Scientist: How does an antibody grip a patch of β-strands where greasy side chains lie among threonines, charged groups and exposed backbone? That is the problem posed by our target, the head-to-tail stopper from Bclasvirinae.

The target sequence is: MKWHRGDQDSQYRAGAYTVERGPVTGPAWRALGPCVATAGHTTKASAQHAAFEAILARVGDPFRADVVVGDVVEYAGMRATITMATTTGDGTPLFCLRTTRGKRHCLLRSEFRLVVP

The starting antibody Fv is: VH: EVQLQESGPSLVKPSQTLSLTCSVTGDSSTPGLLSWIRKFPGNKLEYMGYILLKGKTDYHPSLKSRISITRDTSKNQYYLQLNSVTTEDTATYYCASYEIFVWGAGTTVTVSS VL: DIVLTQSPATLSVTPGDSVSLSCRASQSIGYALHWYQQKSHESPRLLIKYASIRDSGIPSRFSGSGSGTDFTLSINSVETEDFGMYFCQQLYSVDFTFGGGTKLEIK

Co-folded model of the target and the binder:
Amino acid sequence: MKWHRGDQDSQYRAGAYTVERGPVTGPAWRALGPCVATAGHTTKASAQHAAFEAILARVGDPFRADVVVGDVVEYAGMRATITMATTTGDGTPLFCLRTTRGKRHCLLRSEFRLVVP
Amino acid sequence: EVQLQESGPSLVKPSQTLSLTCSVTGDSSTPGLLSWIRKFPGNKLEYMGYILLKGKTDYHPSLKSRISITRDTSKNQYYLQLNSVTTEDTATYYCASYEIFVWGAGTTVTVSS
Amino acid sequence: DIVLTQSPATLSVTPGDSVSLSCRASQSIGYALHWYQQKSHESPRLLIKYASIRDSGIPSRFSGSGSGTDFTLSINSVETEDFGMYFCQQLYSVDFTFGGGTKLEIK
Repeated sequence: MKWHRGDQDSQYRAGAYTVERGPVTGPAWRALGPCVATAGHTTKASAQHAAFEAILARVGDPFRADVVVGDVVEYAGMRATITMATTTGDGTPLFCLRTTRGKRHCLLRSEFRLVVP
Repeated sequence: EVQLQESGPSLVKPSQTLSLTCSVTGDSSTPGLLSWIRKFPGNKLEYMGYILLKGKTDYHPSLKSRISITRDTSKNQYYLQLNSVTTEDTATYYCASYEIFVWGAGTTVTVSS
Repeated sequence: DIVLTQSPATLSVTPGDSVSLSCRASQSIGYALHWYQQKSHESPRLLIKYASIRDSGIPSRFSGSGSGTDFTLSINSVETEDFGMYFCQQLYSVDFTFGGGTKLEIK
């Protein structure tokens, strides 16, 4: 799981997951994202582990798990980030993504797999 | 950055076909979904339709009988055709891609005899 | 069609006032709502994406909140450059409907 610095001091992101200090008490860390909203972690690593367990559970069903904007996926052998989630006129979910090579596609949920960021 | 720019006639006569081009430029990839929107006098926005990179289209039901959205992959251009126009089609026309949050500058088309 | 109802139609305020603009969806759209500013003779400018995320370069006096059917754009301490039209847009369905707009004008 690959973490990057976020927009704020003491904030880190991996796909749709955020690990950051706060908000209630000074030194504590929290983990936020799909299937995780935990606080009171005494270390950054503990919060990052909570996010990692959440994504591991989700990738157990990689072609059918719900995905959100920011999730990292695999399409045509390339990693990509979900940039938009919408619904077609007949109610079918439609997802747009940008690959690591910068190519953009809008695809059905079954056309890509959720992966660990 | 991706940039979108509309081009086409500013005046079209009733019963004719309105044809507009959206040109995509910049150092980023082509949008996966490109939409056409129009703004009527009085500041009402109307979605017209979209085209996906792979060519699938969908159109607003009120326009479906007379609208066509197409794309030329070699030119990185998107096209809007609206048949049998009336004065009620007078509007500013935009192309946009909401996934990358980019709108064209818009082009004003007047339908008048 | 998902109908977005914006209220009020017009807000008249003095620079320095704080305001809230409402957008209500005819069905739940989760967080799939954008806010735009549009000044005369310009393209819409994205302010807030997905109900609460400010776009890059947008001043911190703009904030968004809400989910489901009720959404709010807040402007803390309105500046003279903020006057103009504000539109909400849903991205839940590919028809991408817009609200009717709120005009923010000087009192």

Colleague: Every structure and outcome here is computed, and none rests on a binding measurement. H: and L: mark the binder's heavy and light chains, and residues without a prefix are the target's. Numbering runs sequentially along each chain, not by an antibody scheme.

Scientist: What does H:S29E/L:Y92N do?

Colleague: It ranks about level with the start, which stays. In CDR-H1, H:S29 hydrogen-bonds to the G102 backbone, whereas glutamate lies against G102 and forms salt bridges with R98 and R104. In CDR-L3, L:N92 keeps the backbone bonding to T87 but loses that to T86. Gains and losses may cancel.

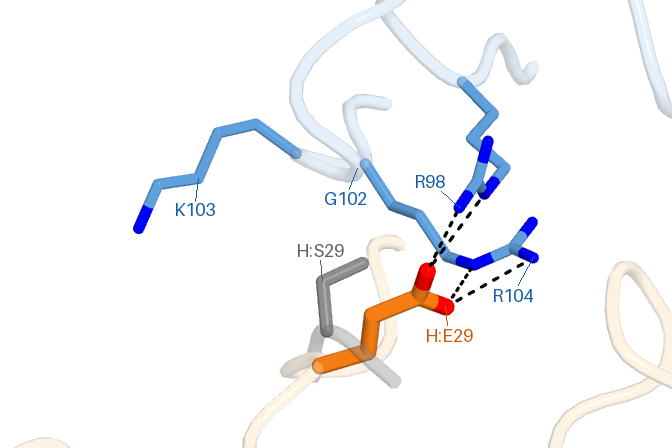
H:S29E near R98, G102 and R104, with the old side chain gray, the new one orange and target residues blue. In every panel, a dashed line is a polar contact in that particular model; some don't hold up in repeat predictions, and the text doesn't count them.

Scientist: And H:P31E/H:Y98F?

Colleague: The pair is predicted to be tolerated, without gain, and is set aside. H:P31 grazes R104, and glutamate only skims K103 through C106, forming no salt bridge. In CDR-H3, either ring at H:98 just brushes M84.

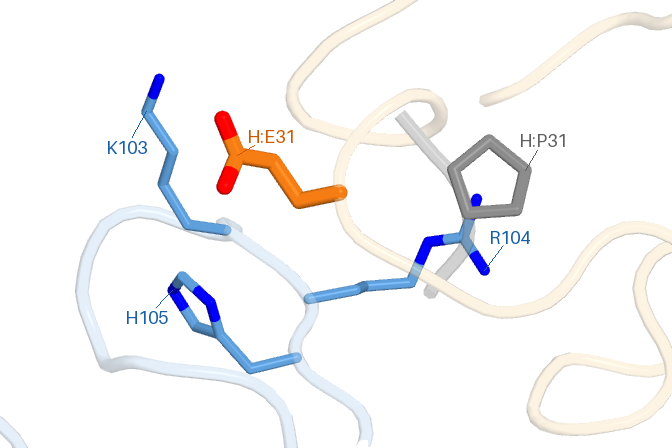
H:P31E beside K103, R104 and H105, with the old binder laid onto the new pose.

Scientist: What about H:P31L/H:G32R?

Colleague: That ranks worse than the start. The original proline and glycine lightly touch R104, the glycine also H105 and C106. The mutant cannot be placed reliably, so its contacts are unknown. Arginine might crowd or repel R104, or losing proline might loosen the loop.

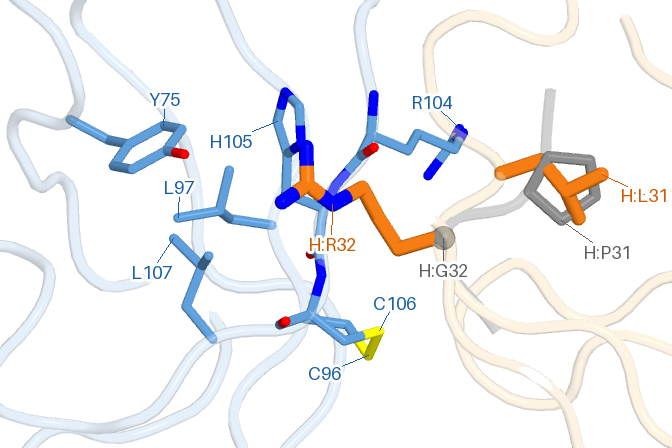
H:P31L/H:G32R laid onto the earlier pose, near R104, H105 and C106.

Scientist: How does H:S29K/H:E99I fare?

Colleague: It ranks lower too. H:E99, in CDR-H3, rests against M84 and C96 and pairs with R104, while H:S29 bonds to G102. No dependable pose emerges for the mutant. Removing an acid and adding a base near R104 is plausibly unfavorable, though this design cannot separate the two.

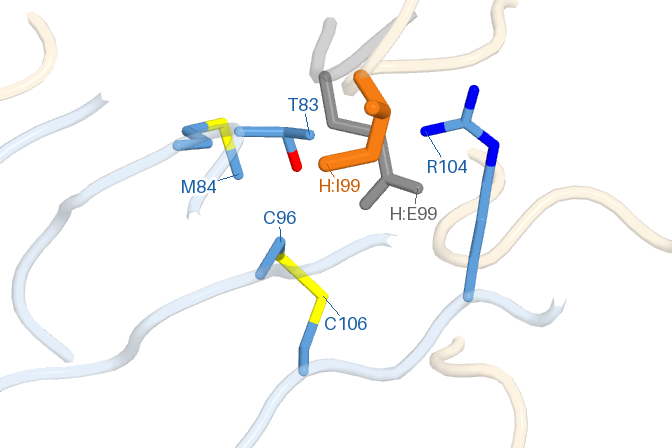
H:E99I laid onto the earlier pose, near M84, C96 and R104.

Scientist: What happens with H:L53D/L:S52T?

Colleague: It ranks far better and becomes the best design so far. In CDR-H2, H:L53 hardly reaches R104. Aspartate instead sits against H105 and hydrogen-bonds to both that histidine and the C106 backbone, although H:L33 loses its packing on C106. Neither residue at L:52, in CDR-L2, holds a steady target contact. The likely explanation is that a short carboxylate satisfies polar groups that leucine cannot, but the mutations are not separated, and both carry forward.

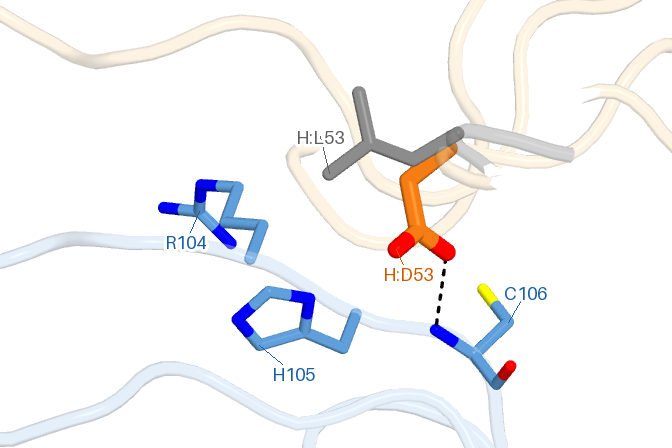
H:L53D with R104, H105 and C106.

Scientist: On that background, what about H:Y98F alone?

Colleague: It is superior by the score and is kept. With or without its hydroxyl, the ring only brushes M84, so its own contacts don't explain the gain. Nearby, H:E99 gains a hydrogen bond to T83 and packing against T83 and R104, while H:I100, L:L91 and L:F96 lose packing on R104, M84 and T86, respectively. The effect may be indirect and depend on context, since the earlier pairing with H:P31E brings no gain.

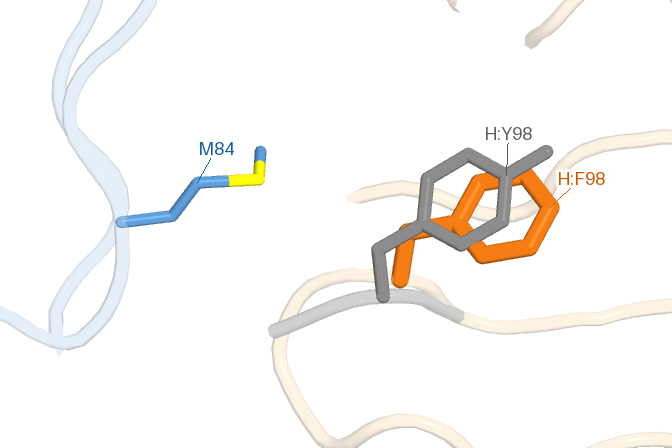
H:Y98F beside M84.

Scientist: What comes of H:E99Y/H:I100W?

Colleague: The design is far less likely to bind, by the model. Tyrosine gives up the charge that pairs H:E99 with R104, and tryptophan adds bulk where H:I100 only grazes that arginine. Lost charge and crowding are both possible causes, but the predicted pose is too uncertain to tell.

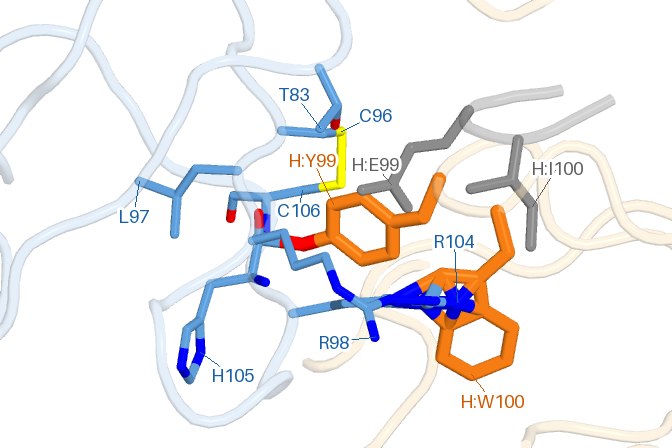
H:E99Y/H:I100W near T83, C96 and R104.

Scientist: And H:E99N by itself?

Colleague: It is predicted to be severely damaging. Asparagine lies against M84 and C96, and H:I100 regains its packing on R104, but the R104 salt bridge and T83 hydrogen bond disappear. This single mutation suggests that filling the space is not enough: glutamate's charge, reach or both matter. H:E99 stays.

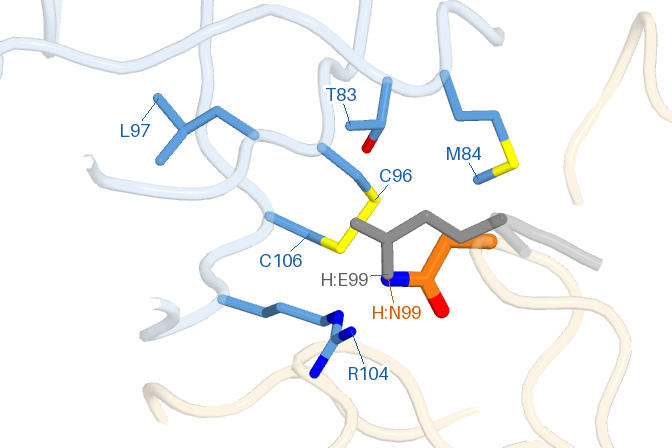
H:E99N among T83, M84, C96 and R104.

Scientist: What does L:A32N/L:V94R do?

Colleague: It ranks higher, giving a new best design so far. In CDR-L1, L:A32 has no lasting contact, whereas asparagine hydrogen-bonds to the A85 backbone. In CDR-L3, arginine keeps valine's main-chain bond to T87, while its packing shifts from T86, T87 and T88 to T88 and G89. L:L91 and L:F96 recover their packing and H:L33 meets C96, though H:E99 packs less. An amide suits exposed backbone and a long side chain can reach the target's loop, so either mutation could be responsible.

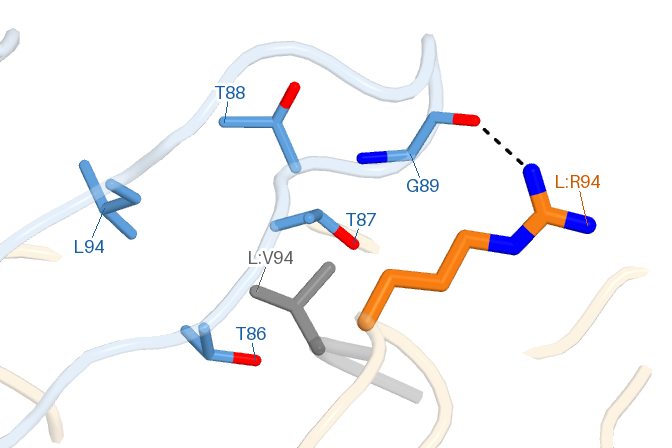
L:V94R along T86, T87, T88 and G89.

Scientist: How about H:L33F?

Colleague: It is inferior by the score, so leucine remains. Both side chains rest on M84 and C96 from CDR-H1, and H:E99 even gains packing on T83 and R104. The contacts don't explain the drop; perhaps the rigid ring fits less comfortably.

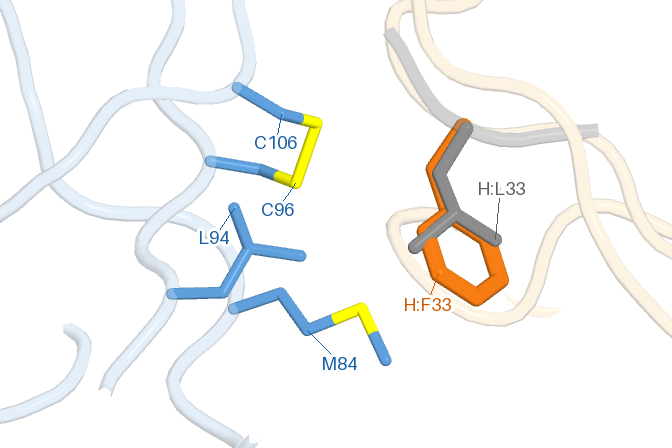
H:L33F near M84, L94, C96 and C106.

Scientist: Where does H:G32A/H:K54R land?

Colleague: About level with the best design so far, which stands. Alanine's methyl turns a glancing touch into packing against R104 and H105. In CDR-H2, arginine preserves lysine's salt bridge to E111 and adds a hydrogen bond to Y75.

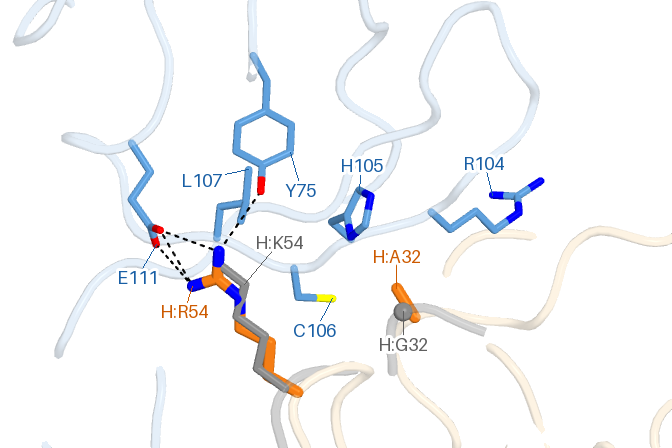
H:G32A/H:K54R with Y75, R104, H105 and E111.

Scientist: What about H:G32A alone?

Colleague: The ranking hardly moves. Alanine again meets R104 and H105, while H:L33 gains packing on C106 and H:E99 on R104. There seems to be room for a methyl but no reward for it.

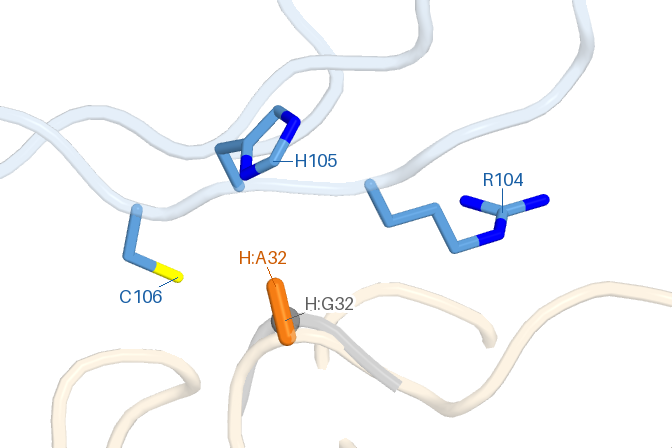
H:G32A beside R104, H105 and C106.

Scientist: And H:K54R alone?

Colleague: Also neutral by the score, so neither mutation is adopted. The E111 salt bridge persists and the Y75 bond reappears, suggesting that either positive side chain serves.

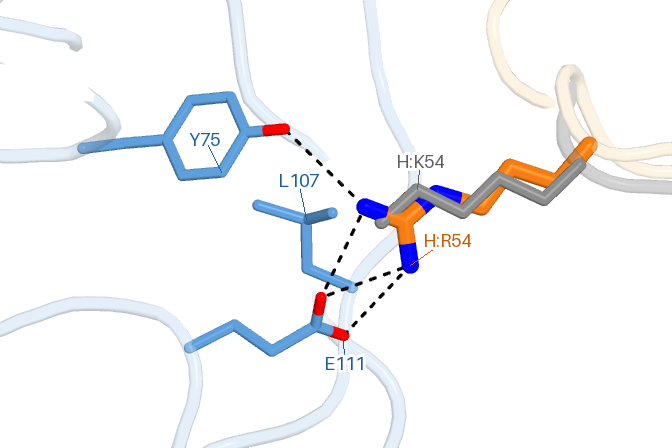
H:K54R with Y75, L107 and E111.

Scientist: What is the effect of L:L91T?

Colleague: It is predicted to be tolerated, but is not kept. Threonine retains this CDR-L3 position's packing on M84 and backbone bond to T86. Elsewhere, L:N32 loses its bond to A85, while H:K54 bonds to Y75 and H:E99 packs more, possibly an even trade.

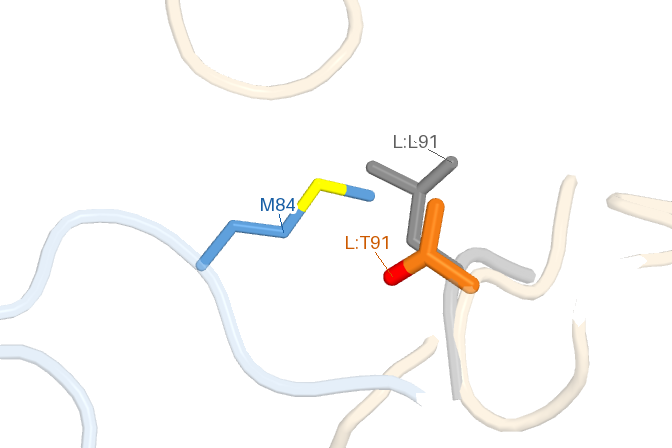
L:L91T beside M84.

Scientist: How does H:T30D/H:G32A compare?

Colleague: It ranks about the same and is left behind. Like threonine, aspartate at H:30 in CDR-H1 only skims R104, while alanine repeats its packing on R104 and H105. An acid near an arginine does not guarantee a salt bridge.

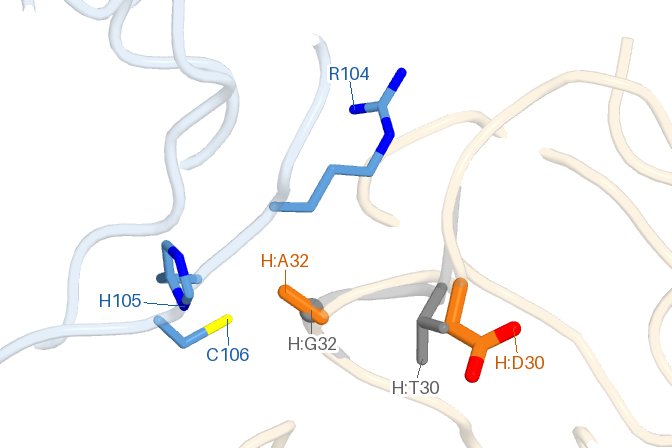
H:T30D/H:G32A near R104, H105 and C106.

Scientist: And H:P31N?

Colleague: It is about as likely to bind, by the model, so proline stays. Both residues merely graze R104, which suggests that proline's rigidity is dispensable here.

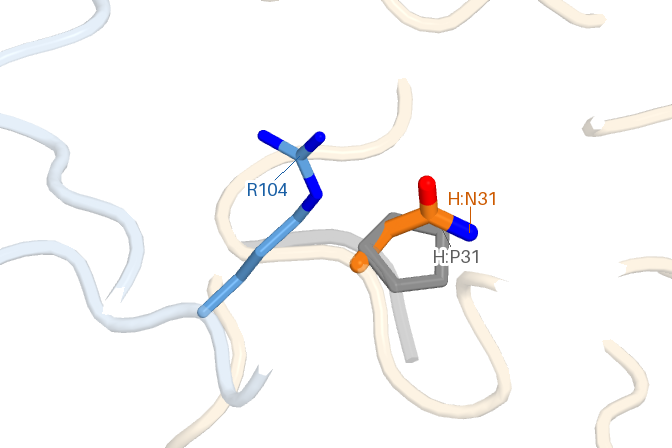
H:P31N beside R104.

Scientist: What about H:T30D/L:R94L?

Colleague: It ranks neither clearly higher nor lower, and is not adopted. This time H:D30 lies against R104 and forms hydrogen bonds with it involving backbone. L:L94 packs along T86 to T88, as valine does, keeping the main-chain bond to T87. Elsewhere, H:L33 shifts from C96 to C106 and L:Y92 gains bonding to T87, while L:Y50 and L:L91 lose packing on V69 and M84. Arginine appears replaceable at L:94, at least alongside H:T30D.

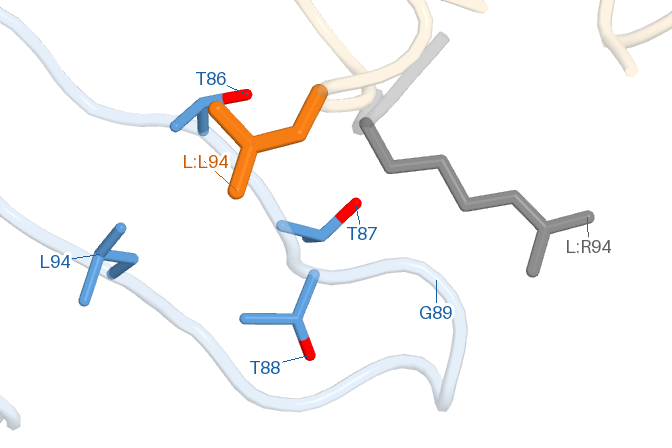
L:R94L along T86, T87, T88 and G89.

Scientist: Which design is best overall?

Colleague: The one carrying H:L53D/H:Y98F/L:A32N/L:S52T/L:V94R. It ranks far better than the start, and its interface is predicted with moderate confidence.

Its sequence is: VH: EVQLQESGPSLVKPSQTLSLTCSVTGDSSTPGLLSWIRKFPGNKLEYMGYILDKGKTDYHPSLKSRISITRDTSKNQYYLQLNSVTTEDTATYYCASFEIFVWGAGTTVTVSS VL: DIVLTQSPATLSVTPGDSVSLSCRASQSIGYNLHWYQQKSHESPRLLIKYATIRDSGIPSRFSGSGSGTDFTLSINSVETEDFGMYFCQQLYSRDFTFGGGTKLEIK

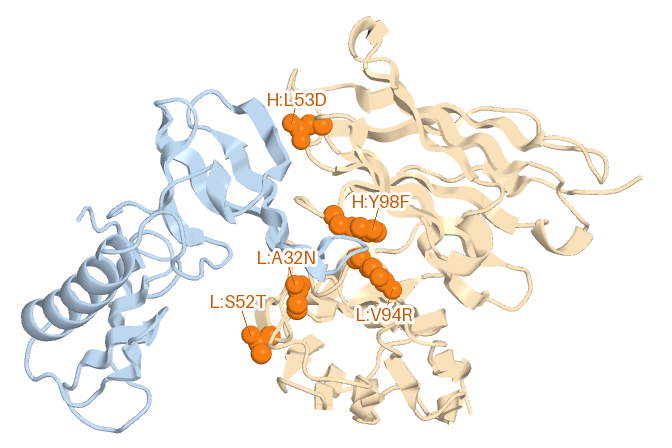
The whole final complex, with the target pale blue, the binder pale orange and side chains that differ from the start as orange spheres.

Scientist: So what does this target want from a binder?

Colleague: The predictions favor well-placed acids: glutamate at H:99 for R104 and T83, and probably aspartate at H:53 for H105 and the C106 backbone. Around them, the favored design has leucine at H:33 on M84 and C96, leucine at H:52 on L94 and C106, phenylalanine at H:98, and a positive side chain at H:54 facing E111. In the light chain, L:91, L:92 and L:94 bond through their backbones to T86 and T87, so their side chains seem freer to vary, while L:F96 covers M84 and T86. Asparagine at L:32 and arginine at L:94 are favored as a pair.

The predictions argue against replacing H:E99, putting phenylalanine at H:33, or combining leucine at H:31 with arginine at H:32. Extra contacts from H:29 through H:32 bring no clear predicted gain.